The binder covers a surface of the SUI1 domain-containing protein from a Gammaproteobacteria bacterium that runs from a positively charged helix, through a glycine-rich loop, onto a set of strands. It is a 79-residue minibinder that lays two helices against this surface. All structures and binding effects here come from computation, not measurement.

Target: MAVYSTEFGRLCPRCEKAIDSCQCSDANRSSGVQGPVYIRRESKGRGGKPVTLVSGLALETAALSTLAKKLRKRIGVGGSVVDGEILLQGDHRAAAQAYLSSAGFEVKISGG

Starting binder: SSEEEEIKEILYEILDILDEIQDILIDIYHYLKRLLREEGGDSEIIRRLIEIIKDMIFIVWDLMDIVYRMIRIVEELSQ

The two are predicted to dock like this:
């Protein structure tokens, strides 16, 4: 079964080895150690509406979906999970950082 | 009040339905992305379909925002 990656298909994005044979300390491996979580803002769609993106989550698909639902409910906005990232409508970097930090993640804000 | 709790329950059911719709749209998005890769990224029709699916997902996000706003109003009425 293929595991989709937005950048590298089935290869580790840092060491470029197959995901199941990767030995780097890359926090993006689905079975690996959770490293920093990155939160950024992008402008998407007509009018450049802001979107908050949360990446670097080393969670299985079901756990990632559950976390996304919790973030959407906490902040009260729409969003989705696409290609291993949590997307939230609007610029909610501060609220997402607060929630994820309280849940035990090391969070870094990137971009503005 | 029990009426306010019943309304909130319905609003959360609507959010669940919107989430199911979004799951279907995301599946279609990934399928179209795979087709585009298989054609070397050169299909204008597939690219346009992907943009339409993304627009539909944004519409679902807008609906979710609205439902969350309704939930906040119901919560304010219960104070």
């Amino acid at each position: 079964m293929a595991v989709y990656s937005t950048e590298f298909g089935r290869l580790c994005p840092r060491c470029e080895k197959a995901i199941d044979s990767c030995q780097c300390s890359d926090a993006n491996r689905s079975s690996g150690v959770q490293g920093p979580v990155y939160i950024r803002r992008e402008s998407k769609g007509r009018g450049g509406k802001p979107v908050t993106l949360v990446s670097g989550l080393a969670l299985e698909t079901a756990a990632l979906s559950t976390l996304a639902k919790k973030l959407r409910k906490r902040i009260g906005v729409g969003g989705s999970v696409v290609d291993g990232e949590i997307l939230l409508q609007g610029d909610h970097r501060a609220a997402a950082q607060a929630y994820l930090s309280s849940a035990g993640f090391e969070v870094k804000i990137s971009g503005g | 009040s029990s009426e306010e709790e019943e309304i909130k329950e319905i609003l959360y059911e609507i959010l669940d339905i919107l989430d199911e719709i979004q799951d279907i749209l995301i599946d279609i998005y990934h399928y179209l992305k795979r087709l585009l890769r298989e054609e070397g990224g050169d299909s204008e029709i597939i690219r346009r379909l992907i943009e339409i699916i993304k627009d539909m997902i944004f519409i679902v996000w807008d609906l979710m925002d609205i439902v969350y706003r309704m939930i906040r109003i119901v919560e304010e009425l219960s104070q």

Swaps always name binder residues, and each variant is built on the best design so far.

## Variant 1

In Q22E+R37K+W61Y, binder Q22 hydrogen-bonds to target G79 and S80, R37 has no steady partner, and W61 lies against target V51, G78 to S80, L87 and Q89. The prediction classes this variant as strongly affinity-reducing. No reliable pose emerges. Tyrosine may cover too little of tryptophan's patch, but the swaps cannot be separated.

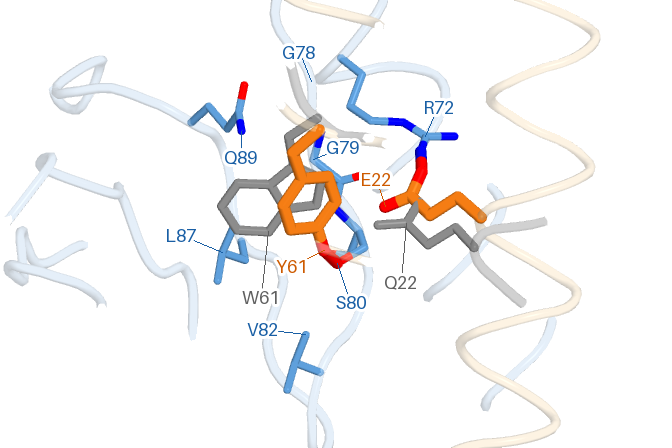
W61Y and Q22E near target G78 to S80, L87 and Q89, with old side chains gray, new ones orange and target residues blue. Only one of the repeated predictions is pictured each time, with dashes for its possible hydrogen bonds; the text goes by what most predictions agree on, which may be fewer bonds.

## Variant 2

I26V+F58Y changes an isoleucine that grazes target S80 and V81 and a phenylalanine resting on target K44. This variant is predicted to bind better and becomes the best design so far. V26 meets target V82, Y58 stays on K44, and binder W61 replaces Q22 as a hydrogen-bond partner of the target's G79 backbone. The smaller valine may let the helices settle, though either swap could be responsible.

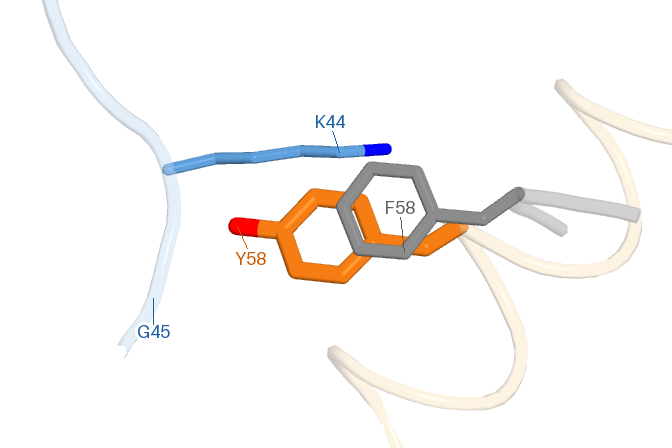
F58Y beside target K44 and G45.

## Variant 3

Q22M+M64K replaces the glutamine bonded to target S80 and the methionine against target G78. Carrying these swaps, the binder is greatly impaired in predicted binding. Its placement becomes uncertain. Methionine cannot reproduce the hydrogen bond, and lysine may be unwelcome near the target's basic helix.

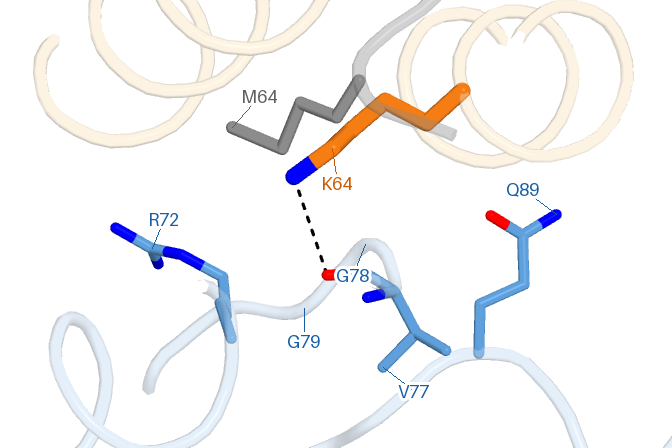
M64K near target R72, V77 and G78.

## Variant 4

In R37K+D62N+Y68F, R37 has no regular contact, D62 hydrogen-bonds to target Q89, and Y68 lies on target R72, K73, G76 and V77, bonding to the K73 backbone. Predicted affinity trails that of the best design so far. N62 still bonds to Q89 and F68 keeps the packing, but the K73 bond disappears with the hydroxyl. That loss, or the lost negative charge, may explain the drop.

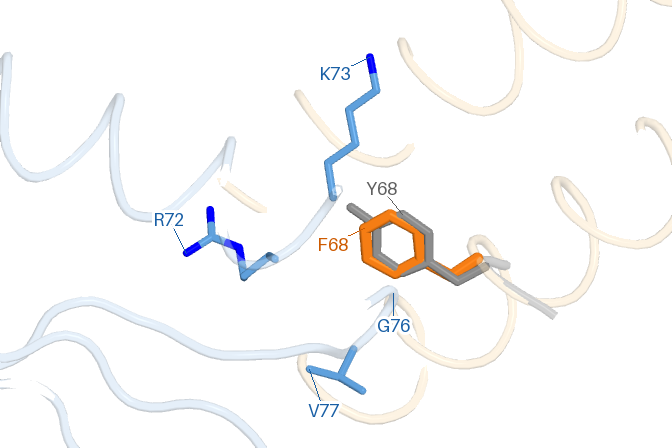
Y68F among target R72, K73, G76 and V77.

## Variant 5

I17G+K33R changes two residues without lasting target contacts. The computed classification is affinity-neutral, and the variant is not kept. R33 forms a salt bridge with target D83. Perhaps glycine, which destabilizes helices, cancels a gain, or perhaps the bridge adds little.

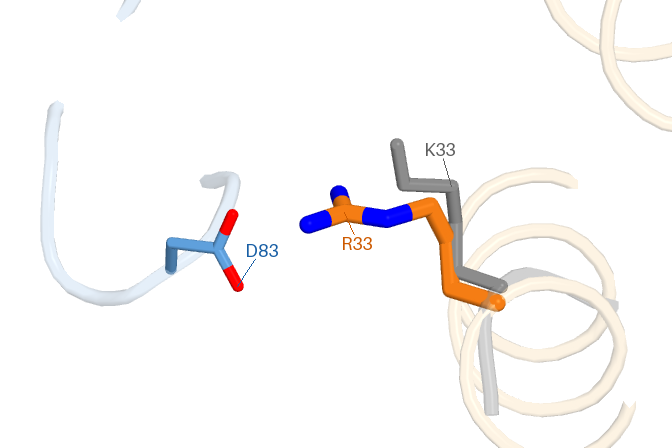
K33R beside target D83.

## Variant 6

Y12H+Q22F+V26D alters the binder's contacts with target K73, S80 and V82, respectively. This variant is predicted to bind worse. The binder shifts: H12 leaves K73, F22 touches S80 without a hydrogen bond, and D26 bonds to target Y4. Binder W61 also loses target V51 and G78. Aspartate is probably a poor partner for nonpolar V82.

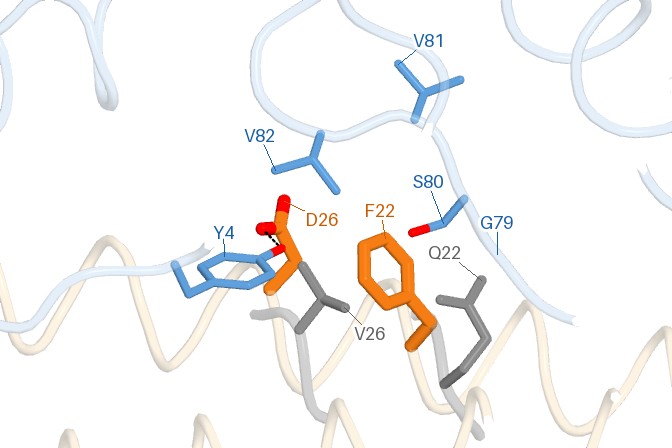
Q22F and V26D near target Y4 and G79 to V82.

## Variant 7

Q22T+M64H replaces the partners of target S80 and G78. With these swaps, modelled binding is severely impaired. No dependable pose is found. Threonine may be too short to reach S80, and histidine may fit the loop less well than flexible methionine.

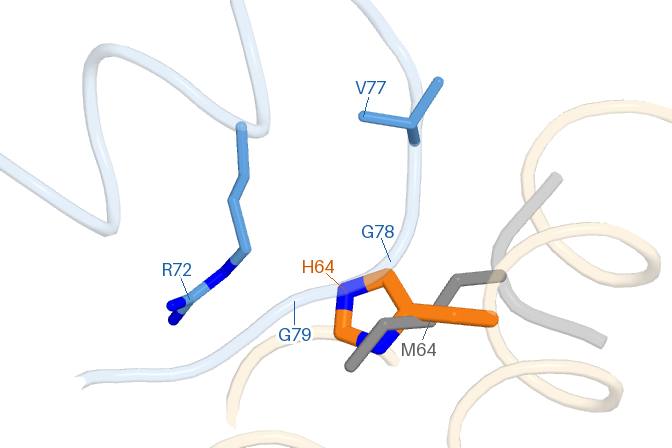
M64H near target R72 and V77 to G79.

## Variant 8

In R34Q+Y58W+D62Y, R34 has no steady partner, Y58 rests on target K44, and D62 bonds to target Q89. Expected affinity falls far below that of the best design so far. The complex cannot be modelled with confidence. Two enlarged side chains on neighboring helical turns may crowd the interface.

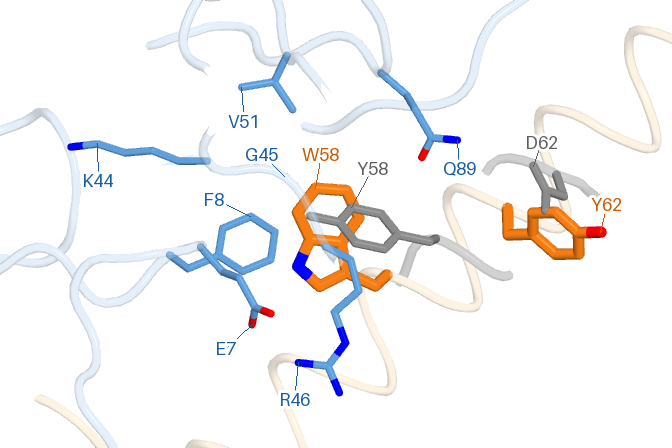
Y58W and D62Y near target K44, R46 and Q89.

## Variant 9

Q22S+E38R changes the glutamine bonded to target S80 and a glutamate with no stable contact. The prediction is affinity-reducing. S22 only brushes target G79 and S80, R38 finds no partner, and binder D19 and V26 lose target K69 and V82. Serine is polar but apparently lacks glutamine's reach.

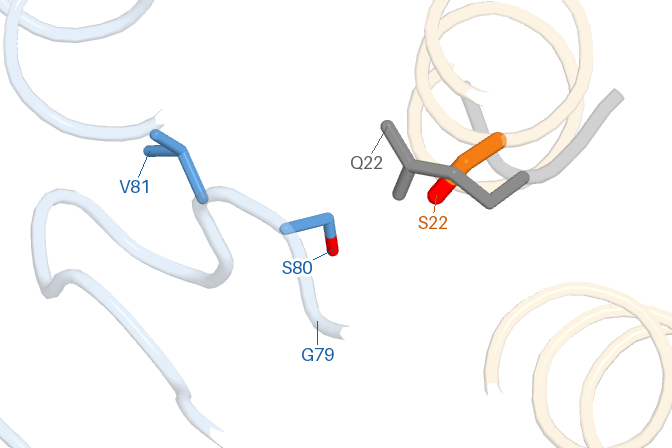
Q22S beside target G79, S80 and V81.

## Variant 10

D62Y+D65Y replaces two aspartates that hydrogen-bond to target Q89, with D65 also bonding to the target's G78 backbone. This variant is predicted to bind far worse. It has no trustworthy pose. Bulky rings probably cannot fit where short polar groups meet the loop and strand.

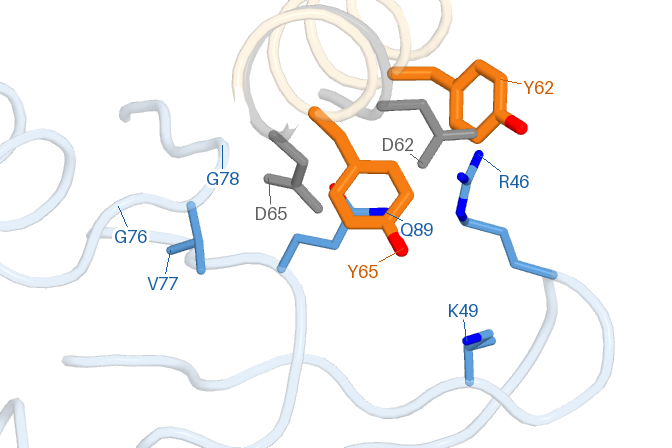
D62Y and D65Y near target R46, G78 and Q89.

## Variant 11

V26H+R34F changes the valine against target V82 and an arginine without a regular partner. The binder is impaired in predicted binding. It shifts position, H26 lies on target S80 instead, and binder W61 loses its bond to S80, while F34 makes no steady contact. Histidine may be too large for the valine's place.

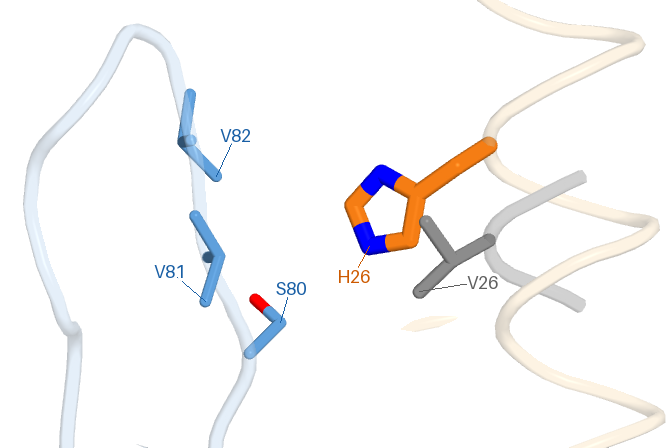
V26H near target S80, V81 and V82.

## Variant 12

In D19K+Y29L+M64Q, D19 forms salt bridges with target K69 and R72, Y29 grazes target V82, and M64 touches target G78. Computed affinity trails the best design so far by a wide margin. The pose is unresolved. Charge reversal at 19 plausibly turns attraction into repulsion, although every variant replacing M64 has fared this badly.

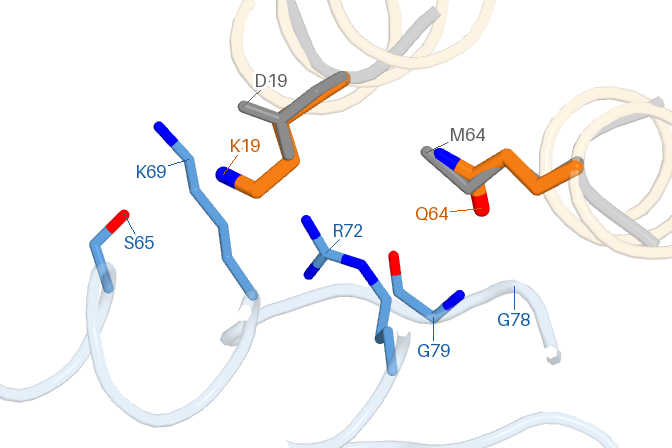
D19K and M64Q, laid onto the earlier design's pose, near target K69, R72 and G78.

## Variant 13

D62E+D65S changes the aspartates bonded to target Q89 and, for D65, the G78 backbone. It is classed as affinity-reducing in the prediction. S65 keeps both bonds, but the longer E62 leaves Q89 for a salt bridge with target K49. Binder V26 loses target V82, and W61 its bond to target G79. The new bridge apparently does not repay these losses.

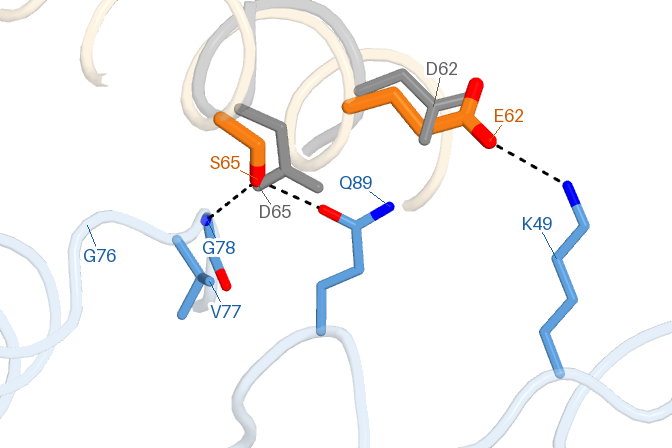
D62E and D65S near target K49, G78 and Q89.

## Variant 14

V26S+I57T replaces the valine on target V82 and an isoleucine that skims target S80. This variant is expected to bind worse. S26 only grazes target V81, T57 still skims S80, and binder D19 loses target K69. Lost nonpolar packing at 26 is a likely contributor.

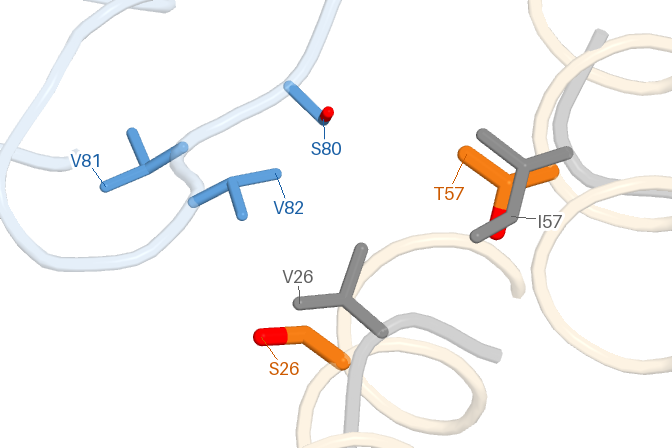
V26S and I57T near target S80 to V82.

## Variant 15

In H30E+K33R+E39M, H30 rests against target D83, while K33 and E39 have no steady partners. Carrying these swaps, the binder is improved in predicted binding and becomes the best design so far. E30 bonds to the D83 backbone despite their like charges, R33 forms a salt bridge with D83, and M39 stays unengaged. Binder Y58 now meets target R46. Arginine may offset the repulsion between the acids, but it gave no net gain alongside I17G, so it cannot take sole credit.

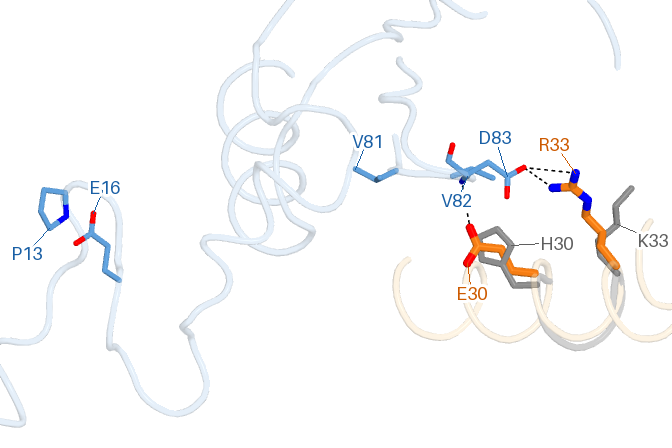
H30E and K33R near target V82 and D83.

## Variant 16

Q22R+Y29L+Y58L replaces the residues contacting target S80, V82 and R46, respectively. Predicted affinity is far below that of the best design so far. No convincing pose remains. Losing two aromatic surfaces and the glutamine's bond could all contribute.

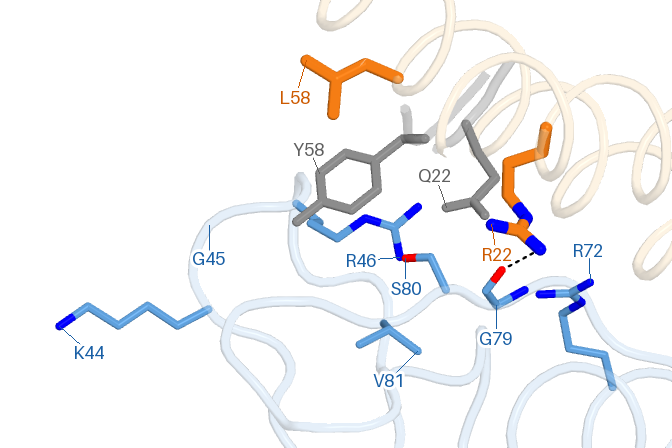
Q22R and Y58L near target K44, R46 and S80.

## Variant 17

In E30G+Y58F+Y68A, E30 bonds to the target's D83 backbone, Y58 lies on target R46, and Y68 covers target R72, K73, G76 and V77. The computed verdict is strongly affinity-reducing. The binder cannot be placed reliably. Losing the broad Y68 contact is a plausible cause, though glycine may also weaken the first helix.

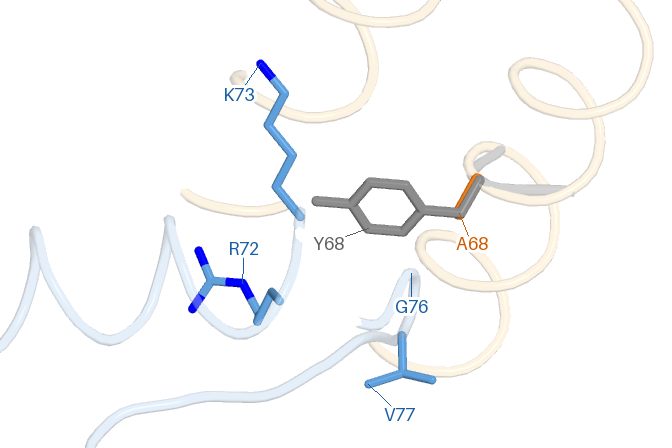
Y68A, laid onto the earlier design's pose, near target R72, K73, G76 and V77.

## What the predictions favor

The overall best is variant 15, which carries I26V+H30E+K33R+E39M+F58Y. It has a confidently modelled interface and is predicted to bind better than the start.

Final binder: SSEEEEIKEILYEILDILDEIQDILVDIYEYLRRLLREMGGDSEIIRRLIEIIKDMIYIVWDLMDIVYRMIRIVEELSQ

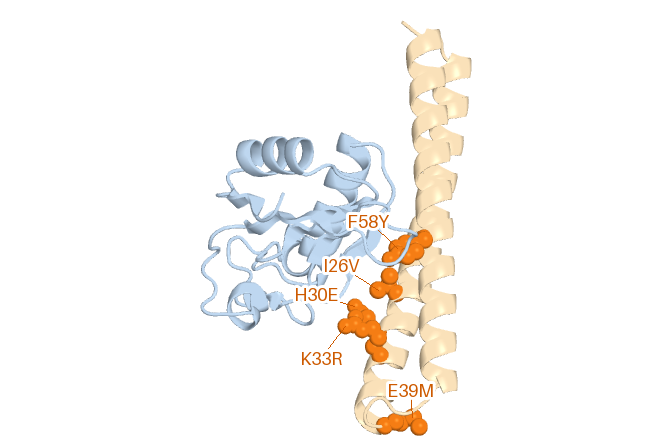
The final complex, with the target pale blue, the binder pale orange and side chains that differ from the start as orange spheres.

Because swaps came in groups, these preferences are inferences. At the target's basic helix, the predictions favor an acid at binder position 19 and tyrosines at 12 and 68. Across the loop and strands, they favor a broad tryptophan at 61, flexible nonpolar methionine at 64, and short aspartates at 62 and 65 to bond with target Q89 and G78.

Further along, target S80 suits glutamine at binder position 22, and target V82 suits a small nonpolar residue at 26 with tyrosine at 29. Glutamate at 30 and arginine at 33 together engage target D83, while tyrosine at 58 meets target R46.

The predictions argue against replacing binder Q22 or M64, putting positive charge at 19, adding bulky rings at 62 or 65, making 26 polar, or trimming Y68.